Target, an AsnC family transcriptional regulator from Flammeovirga: MDITHAQLDTMDIQVLSHLKEDGRKSFTDISNEMNVSVGMIRNRYQKLVESKILHIVGWADPLKVGLEAYARLNLKVHPAEKINTVCDQLVKIPEVSFVAITSGNYNIEINMTCKNNKHLLDTVISKVHAIEGITDSNTTMYMDVRKWAAHAIEHADTVEK

Starting minibinder, 63 residues: SEEEFMALLAELLDLIVKDPEAFVKKAEAMKEYAKERGDEEKLEMLEEIEELFAKYKEIKKKR

Predicted structure:
């Protein structure tokens, strides 16, 4: 599926930045900080959501909700024709939080978040390694996650350069 | 230490796919160390991994 590239201007990036800090920040507060009308902010927000550039979601800290086991697996898939099929199966596993096709000695990288080590071991053995085509893995247990994934968007290209 | 045990578990998991014969040897060695120290929690975890490995082998035989 081709993503329609929306042309973002500086105002769009500022709206995204405010909502990155607080997804529930009011249009009034944003408009006051940007010295523009509330209607303009509302229109920009709607455009960003409808174009699927902006997603407003709740994020819960995994450790604080009792998910205490984290791991990265690098997986080698053979034959290479199976890579997409393996990925399609991996994305359906709830404990898998990230799936990427990679360059290098491995073909796929996944991240997993589980309740505890027993849950992690069971999921890896029963769900991940059971997938036909995986021939090698390199598992790294995360001992302490210092920063969860976030995207800096201040660097995005704009039409108002 | 806990970090050392977690690293050994990670290696054990990889051996299921990479080298099942080495898995058996490593799992047995890890169980011997747990027994010598009276570490029932680690011994139970290793026994559960071996049970999961047996099920994994049954799945692979049917494919």
């Amino acid at each position: 599926m081709d993503i329609t590239h929306a042309q973002l201007d500086t105002m769009d990036i500022q709206v995204l930045s405010h909502l990155k800090e607080d997804g529930r920040k009011s249009f009034t507060d944003i408009s006051n900080e940007m010295n523009v009308s509330v209607g303009m902010i509302r229109n920009r927000y709607q455009k960003l959501v409808e174009s699927k550039i902006l997603h407003i979601v709740g994020w819960a800290d995994p450790l604080k909700v009792g998910l205490e086991a984290y791991a990265r697996l690098n997986l080698k898939v053979h034959p290479a024709e199976k890579i997409n099929t393996v990925c399609d199966q991996l994305v359906k596993i709830p404990e898998v939080s990230f799936v990427a096709i990679t360059s290098g000695n491995y073909n796929i990288e996944i991240n997993m978040t589980c309740k505890n080590n027993k849950h992690l071991l069971d999921t890896v053995i029963s769900k991940v390694h059971a997938i036909e085509g995986i021939t090698d893995s390199n598992t790294t247990m995360y001992m302490d996650v210092r920063k969860w994934a976030a995207h800096a968007i201040e660097h995005a290209d704009t039409v108002e350069k | 230490s806990e970090e050392e045990f977690m690293a050994l578990l990670a290696e054990l998991l990889d051996l299921i796919v990479k080298d099942p014969e080495a898995f058996v040897k490593k799992a047995e060695a890890m169980k011997e160390y747990a027994k010598e120290r009276g570490d029932e929690e680690k011994l139970e975890m290793l026994e559960e991994i071996e049970e999961l490995f047996a099920k994994y082998k049954e799945i692979k035989k049917k494919r």

The site combined a target helix (Asn117 to Ser126), a loop around His129 and a strand (Thr135 to Met141), with Met143 just beyond. From binder helix 1, Met6 and Ala10 lay against target Met141, Leu13 sat on the target helix, and Asp14, Val17 and Lys18 met the strand. Binder helix 3 ran along the target helix through Met45, Glu48, Ile49 and Leu52, and reached the loop with Tyr56. Below, residues numbered above 100 are the target's and the rest are the binder's. All structures and binding effects came from computational prediction, and none from a laboratory test.

V17I binding outlook: predicted to be neutral. The swap added a methylene to binder helix 1, and isoleucine rested on the same target residues as valine: His129, Ile134, Thr135 and Asp136. Elsewhere, binder Tyr56 reached Ile125 and Arg63 hydrogen-bonded to the Ala130 backbone, without evident benefit. The starting design remained the current lead.

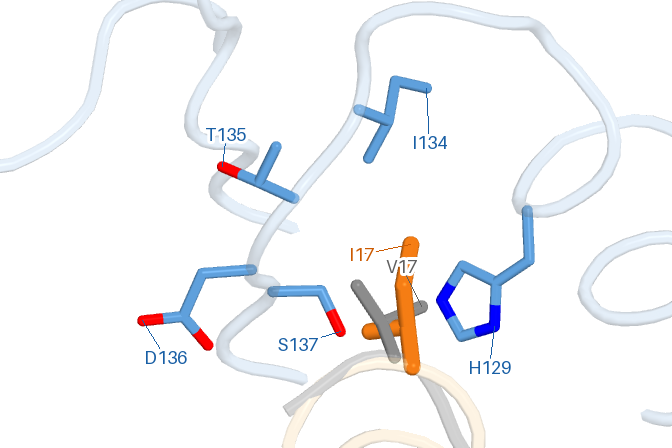
V17I beside target His129 and Ile134 to Ser137, with the old side chain gray, the new one orange and the target's residues blue. Each close-up shows one of several predicted models, with close polar atoms joined by dashes; the text follows the consensus of the predictions, so the two can differ.

The L13R variant was predicted to leave the binder far less able to bind the target. Leu13 had nestled against Leu121, Val124 and Ile125, the hydrophobic face of the target helix. With arginine there, no reliable bound arrangement emerged. The likely cause was the cost of burying a charged group among side chains that could not pair with it.

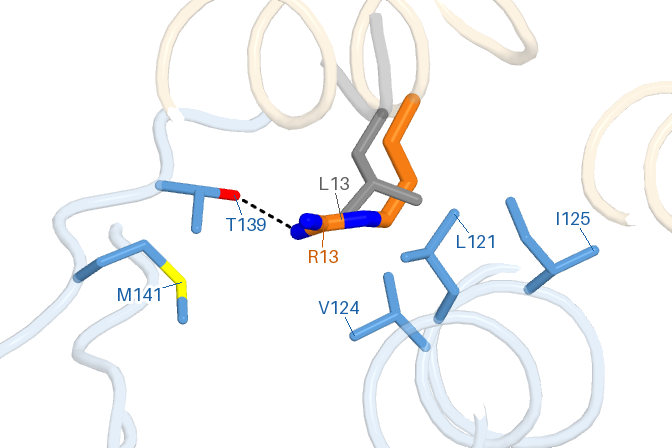
L13R with target Leu121, Val124, Ile125, Thr139 and Met141.

Computed outcome of L13F+E48T+Y56M+I59K: a greatly destabilized complex. The swaps enlarged the residue on the hydrophobic face, removed the acid paired with target Lys118, took the ring off His129 and put a charge near Ala130. The binder could not be placed with confidence, and the damage could not be assigned to any one swap.

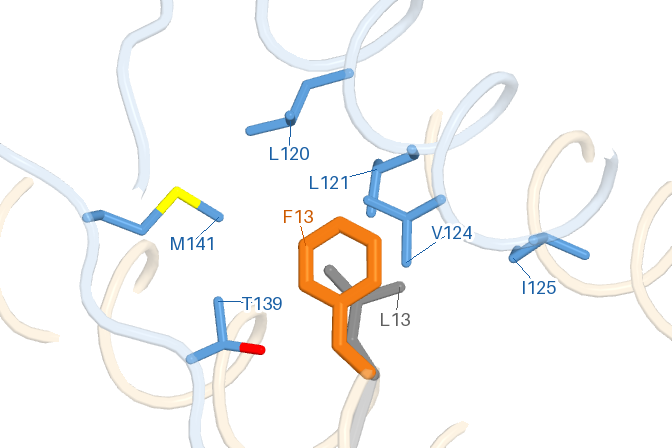
The L13F swap among target Leu120, Leu121, Val124 and Ile125.

With R63K, recognition of the target was expected to continue essentially unaltered. Neither arginine nor lysine at the binder's C-terminus held a lasting contact, which probably explained the indifference. Binder Tyr56 picked up Ile125, while Leu13 let go of Val124. The swap was not kept.

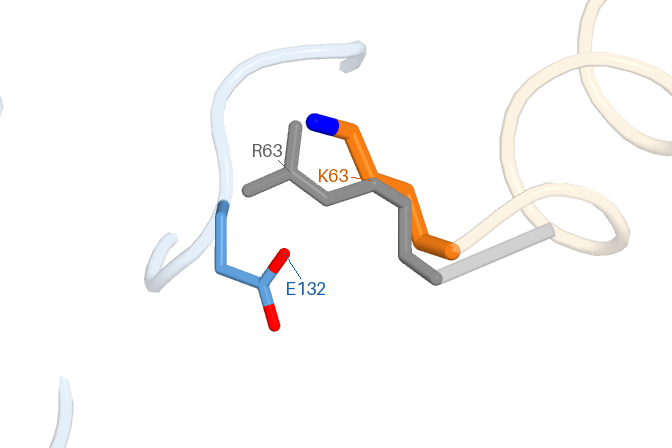
R63K near target Glu132.

A10L+D14G+V17Q+Y56N binding outlook: predicted to be negative. Asp14 had hydrogen-bonded to target Ser137 and Thr139, including the Thr139 backbone, whereas glycine only grazed the strand. Leu10 kept alanine's partners, Thr139 and Met141. Gln17 formed hydrogen bonds with His129, and Asn56 with the backbone of Ile125 and His129. These new bonds may have been too little to replace the aspartate's, although the swaps were not separated.

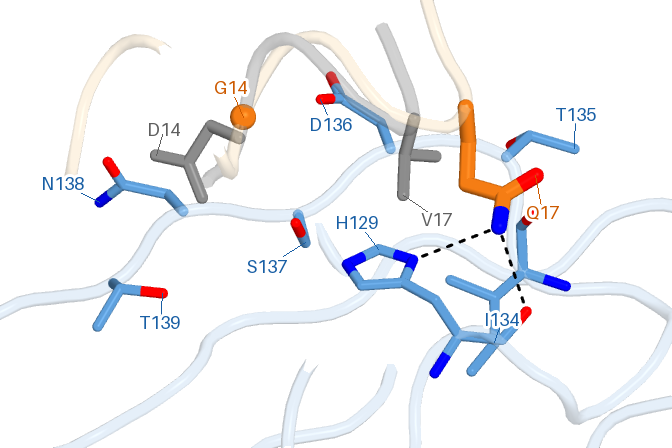
V17Q and D14G along target His129 and Ile134 to Thr139.

The E3D+M6Y+E48D+Y56F variant was modelled as much less able to bind. Asp3 still touched target Met143, Tyr6 kept methionine's neighbours and added a hydrogen bond to Asn117, and Phe56 stayed on His129. The shorter Asp48 preserved the salt bridge to Lys118 but no longer lay against it, and binder Val17 lost Ile134. Such modest contact changes did not explain so large a drop.

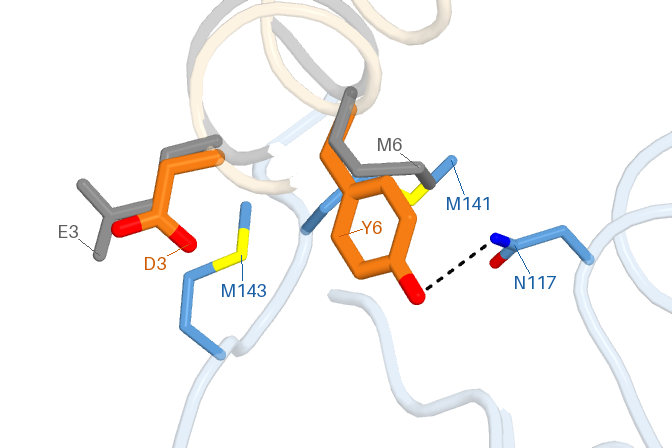
M6Y and E3D with target Asn117, Met141 and Met143.

Predicted outcome of E3Y+D14E+I49Y+L52K: severe destabilization of the complex. No dependable docking was found, so only the old contacts offered clues. A longer acid at 14 may have missed the geometry of target Ser137 and Thr139. On helix 3, a bulky tyrosine and a charged lysine replaced aliphatic residues that had covered Leu121 and Ile125, while Tyr3 replaced the glutamate on Met143.

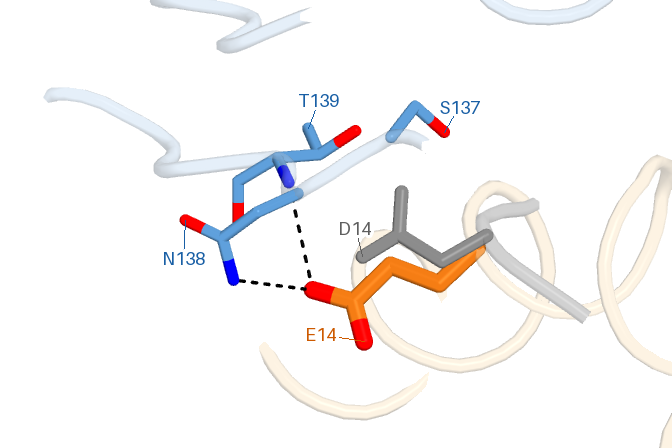
The D14E swap opposite target Ser137, Asn138 and Thr139.

With E3R+L13F+K18I+I59E, recognition of the target was predicted to deteriorate. Phe13 kept Leu121 but traded Val124 and Ile125 for Leu120 and Met141, suggesting that the ring could fit only by sitting differently. Ile18 touched Asp136 but could not form lysine's salt bridge, and neighbouring Val17 lost Ile134 and Thr135. Arg3 remained on Met143, and Glu59 had no stable partner. Either the shifted packing or the missing charge pair could have contributed.

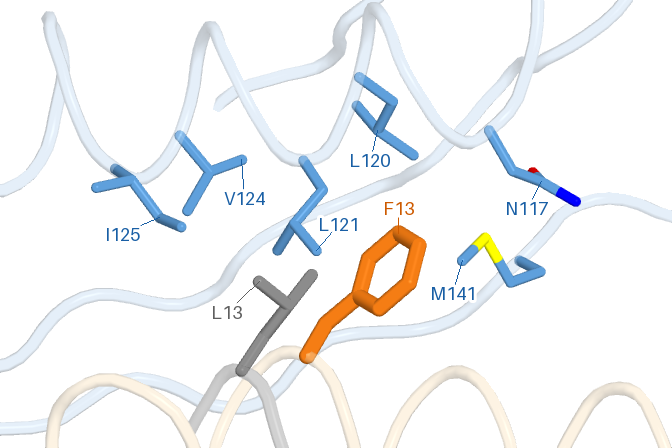
The L13F swap with target Asn117, Leu120, Leu121, Val124, Ile125 and Met141.

E3I+A10Q+I49R+Y56H binding outlook: computed to be negative. Ile49 had covered target Leu121, but arginine turned toward Lys118 and formed a salt bridge with Asp122. Gln10 bonded to the Thr139 backbone and left Met141, His56 lay on Ile125 instead of His129, and Ile3 only brushed Met143. Binder Met45 also lost Leu121, and Leu13 lost Ile125. The added polar bonds apparently did not repay the disturbed hydrophobic packing.

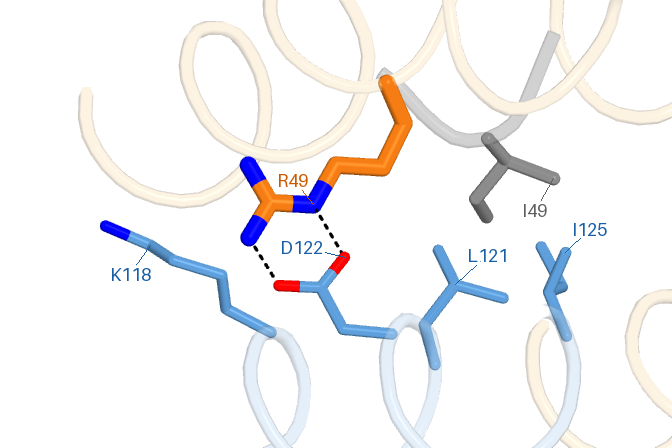
The I49R swap facing target Lys118, Leu121, Asp122 and Ile125.

The K60W variant was expected to leave the binder less able to bind. Lys60, near the end of helix 3, had only skimmed target His129, Ile131 and Glu132. Tryptophan found no consistent contact, and binder Val17 slipped off Ile134. The contacts gave no clear reason for the loss.

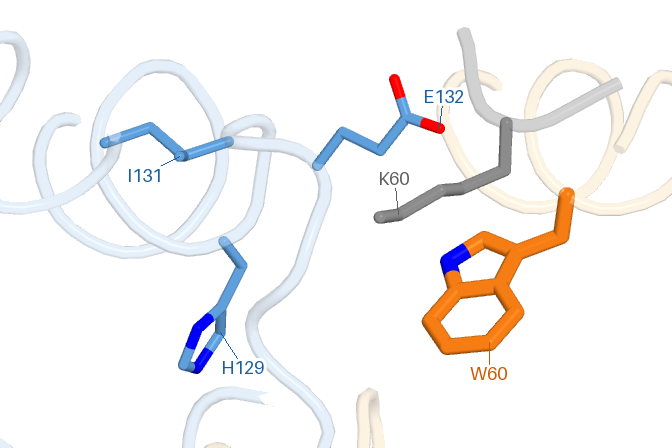
K60W near target His129, Ile131 and Glu132.

Modelled outcome of L13I: a complex about as stable as before. Isoleucine held target Leu121 and Val124, gave up Ile125 and reached Leu120 and Thr139. An aliphatic side chain of the same size evidently served this patch comparably, even with different branching. The current lead kept leucine.

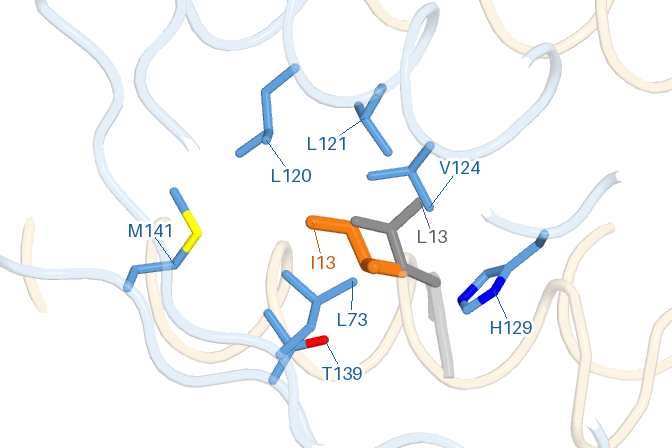
L13I among target Leu120, Leu121, Val124, Thr139 and Met141.

With K18R, recognition of the target was predicted to improve. Lys18 had offered just a salt bridge to Asp136. Arginine retained it, lay against the aspartate and added a hydrogen bond to the Ser137 backbone. Its longer reach and broad guanidinium group probably let it engage the acid and the strand backbone together. This variant became the current lead.

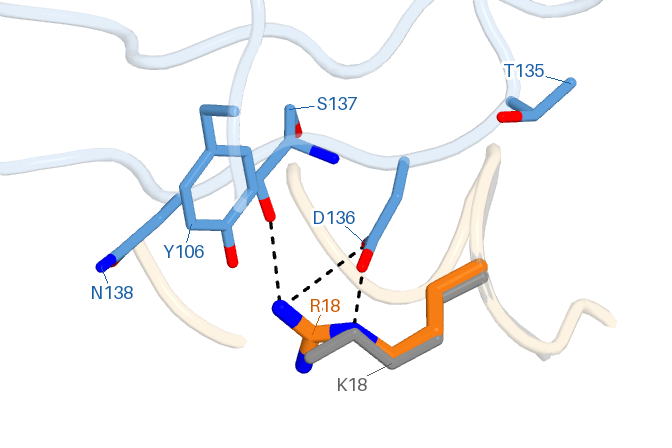
K18R with target Tyr106 and Thr135 to Asn138.

V17I binding outlook, now alongside Arg18: predicted to be neutral. Isoleucine again matched valine's contacts from target His129 to Asp136, and binder Ile59 settled against Ala130. The position seemed to accept either β-branched residue. The current lead was unchanged.

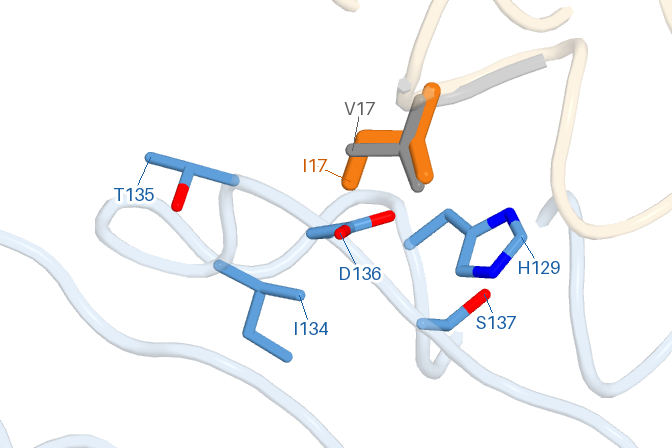
V17I against target His129, Ile134, Thr135 and Asp136.

The A10I+L13V+V17I+R18E variant was computed to be far less able to bind, and it yielded no trustworthy complex. Glu18 put a negative charge where arginine had paired with target Asp136, making repulsion plausible. Ile10 added bulk where alanine had met Thr139 and Met141, and Val13 shortened the side chain serving the hydrophobic face. V17I, neutral alone, was the least likely cause.

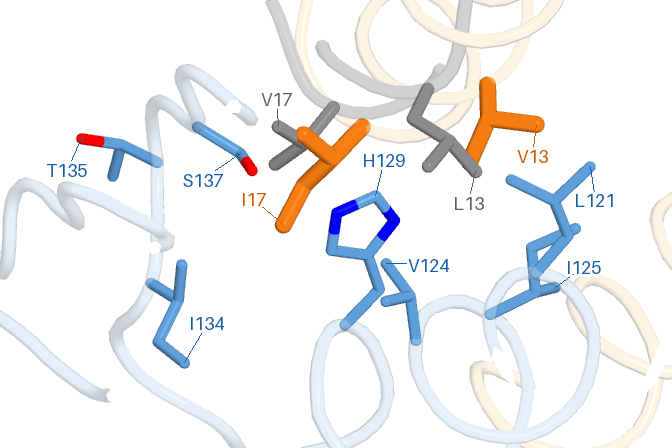
L13V and V17I with target Leu121, Val124, Ile125, His129 and Ile134.

Expected outcome of R18F+E44K+E48S+R63Y: a sharply destabilized complex. The binder's position became too uncertain to read new contacts. Glu44 and Arg63 had contributed little at the interface, but Arg18 and Glu48 had formed salt bridges with target Asp136 and Lys118. Losing those pairings together was the most plausible explanation.

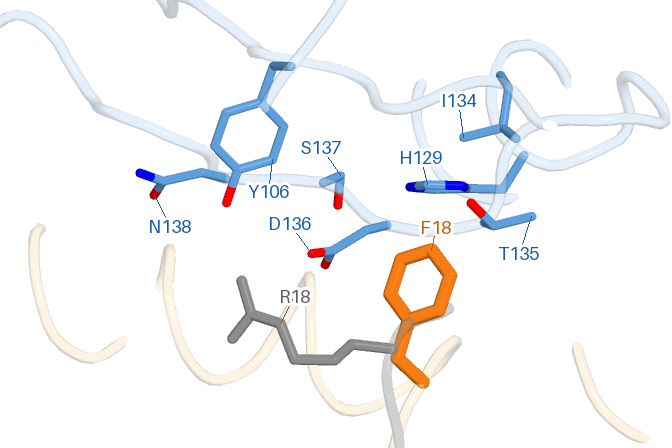
The R18F swap near target Tyr106, His129 and Ile134 to Asn138.

With R18H, recognition of the target was modelled to deteriorate. Histidine still touched Asp136 and hydrogen-bonded to it, but the salt bridge and the bond to the Ser137 backbone disappeared. This single swap suggested that a shorter, mostly neutral donor could not replace arginine's charge and reach.

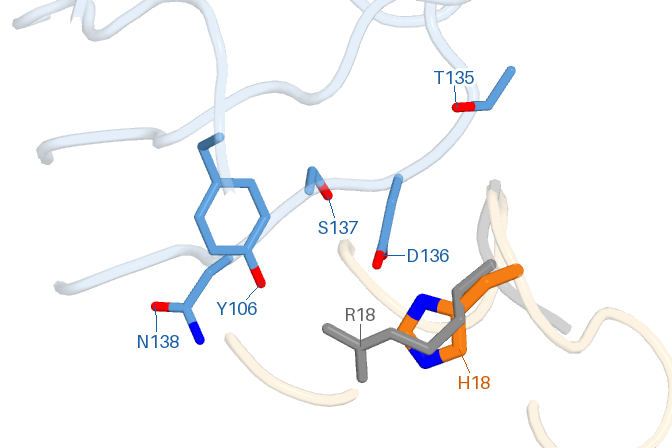
R18H beside target Tyr106 and Thr135 to Asn138.

M6L+K35R+M45Q+Y56F binding outlook: predicted to be negative. Leu6 kept target Met141 and Met143 but lost Asn117. Met45 had rested on Asn117 and Leu121, whereas glutamine scarcely reached Asn117. Phe56 held His129 without the Ile125 contact that tyrosine made in the current lead. Position 35, on helix 2, stayed out of the interface. Thinner packing along the target helix probably accounted for the decline.

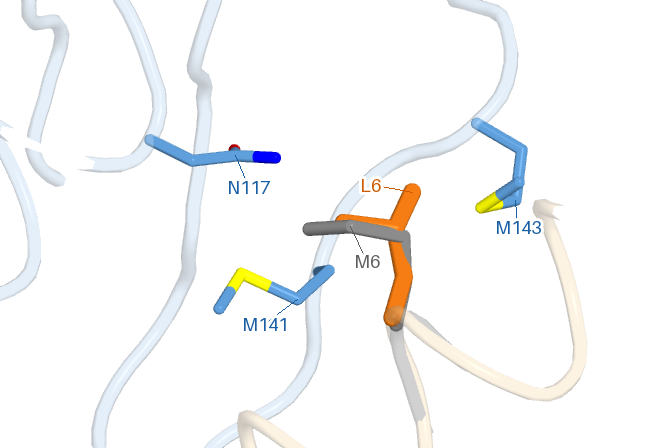
The M6L swap with target Asn117, Met141 and Met143.

The E3S+V17I+Y56W+K60E variant was predicted to leave the binder better able to bind. Trp56 laid a larger ring across tyrosine's partners, Ile125 and His129, and Ile17 preserved valine's contacts. Ser3 largely withdrew from Met143, and Glu60 gave up a hydrogen bond that lysine had made to the His129 backbone. Unchanged binder Lys55 gained a salt bridge to Asp122 and a hydrogen bond to Ser126, while Leu9 took up Leu121 as Met45 left it. The broader ring and the recruited lysine may both have helped, but no single swap could be credited. All four were carried into the current lead.

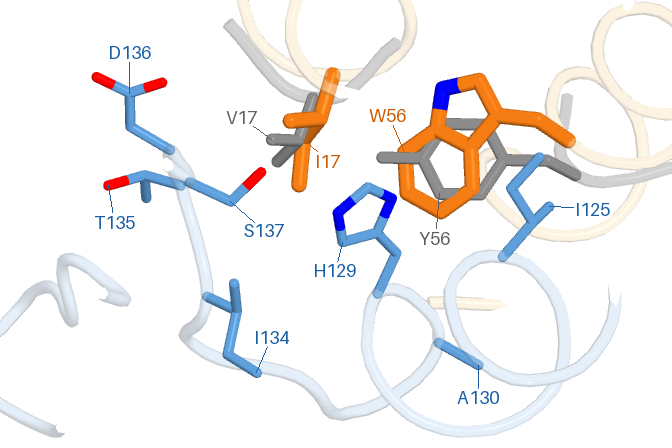
V17I and Y56W around target Ile125, His129, Ala130 and Ile134 to Ser137.

Computed outcome of L52S: a strongly destabilized complex. Leu52 on helix 3 had spanned target Leu121, Asp122 and Ile125. Serine hydrogen-bonded to Asp122 and still touched Ile125, but left Leu121. Binder Lys55 lost its bond to Ser126, and packing loosened between Ala10 and Met141 and between Arg18 and Asp136. New contacts from Met45 and Arg63 did not compensate. Leucine's nonpolar bulk appeared to matter much more than an extra hydrogen bond, and the swap was dropped.

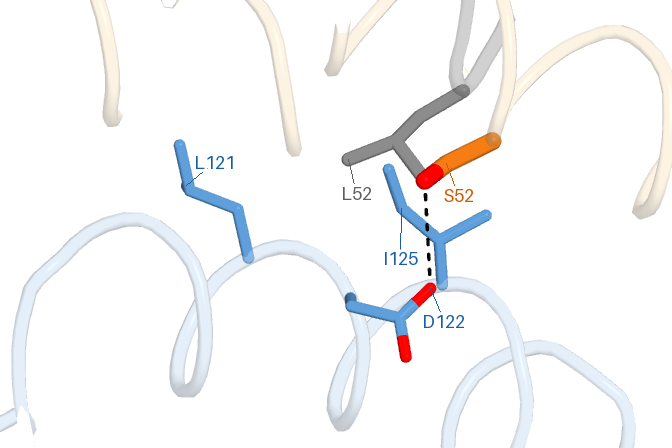
L52S opposite target Leu121, Asp122 and Ile125.

The best design overall carried E3S+V17I+K18R+Y56W+K60E. Its interface was modelled with confidence, and it was predicted to bind far better than the starting design.

Final sequence: SESEFMALLAELLDLIIRDPEAFVKKAEAMKEYAKERGDEEKLEMLEEIEELFAKWKEIEKKR

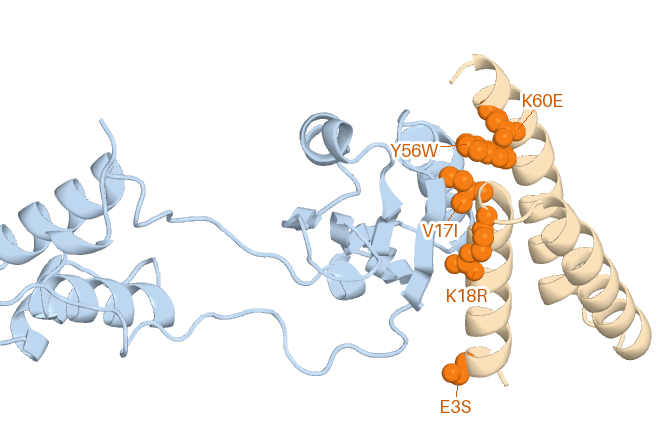
The whole final complex, with the target pale blue, the binder pale orange and the side chains that differ from the start as orange spheres.

Against the target helix, the predictions favored medium-sized aliphatic side chains: leucine or isoleucine at binder position 13 and leucine at 52, covering the Leu121, Val124 and Ile125 patch with support from Leu9, Ile16 and Ile49. Along the target strand, they favored valine or isoleucine at 17, and arginine over lysine or histidine at 18, where it engaged Asp136 and the Ser137 backbone.

Other preferences were less certain because they rested on combined swaps. The best design kept Asp14 bonded to target Ser137 and Thr139, Glu48 paired with Lys118, and Met6 and a small Ala10 against Met141. It also placed tryptophan at 56 over Ile125 and His129, beside Lys55 reaching Asp122 and Ser126. The predictions argued most directly against arginine at 13, serine at 52, histidine at 18 and tryptophan at 60, and every variant that altered Asp14 or Glu48 also fared worse. New polar bonds were favored when they added to the hydrophobic core and existing charge pairs, and disfavored when they came at their expense.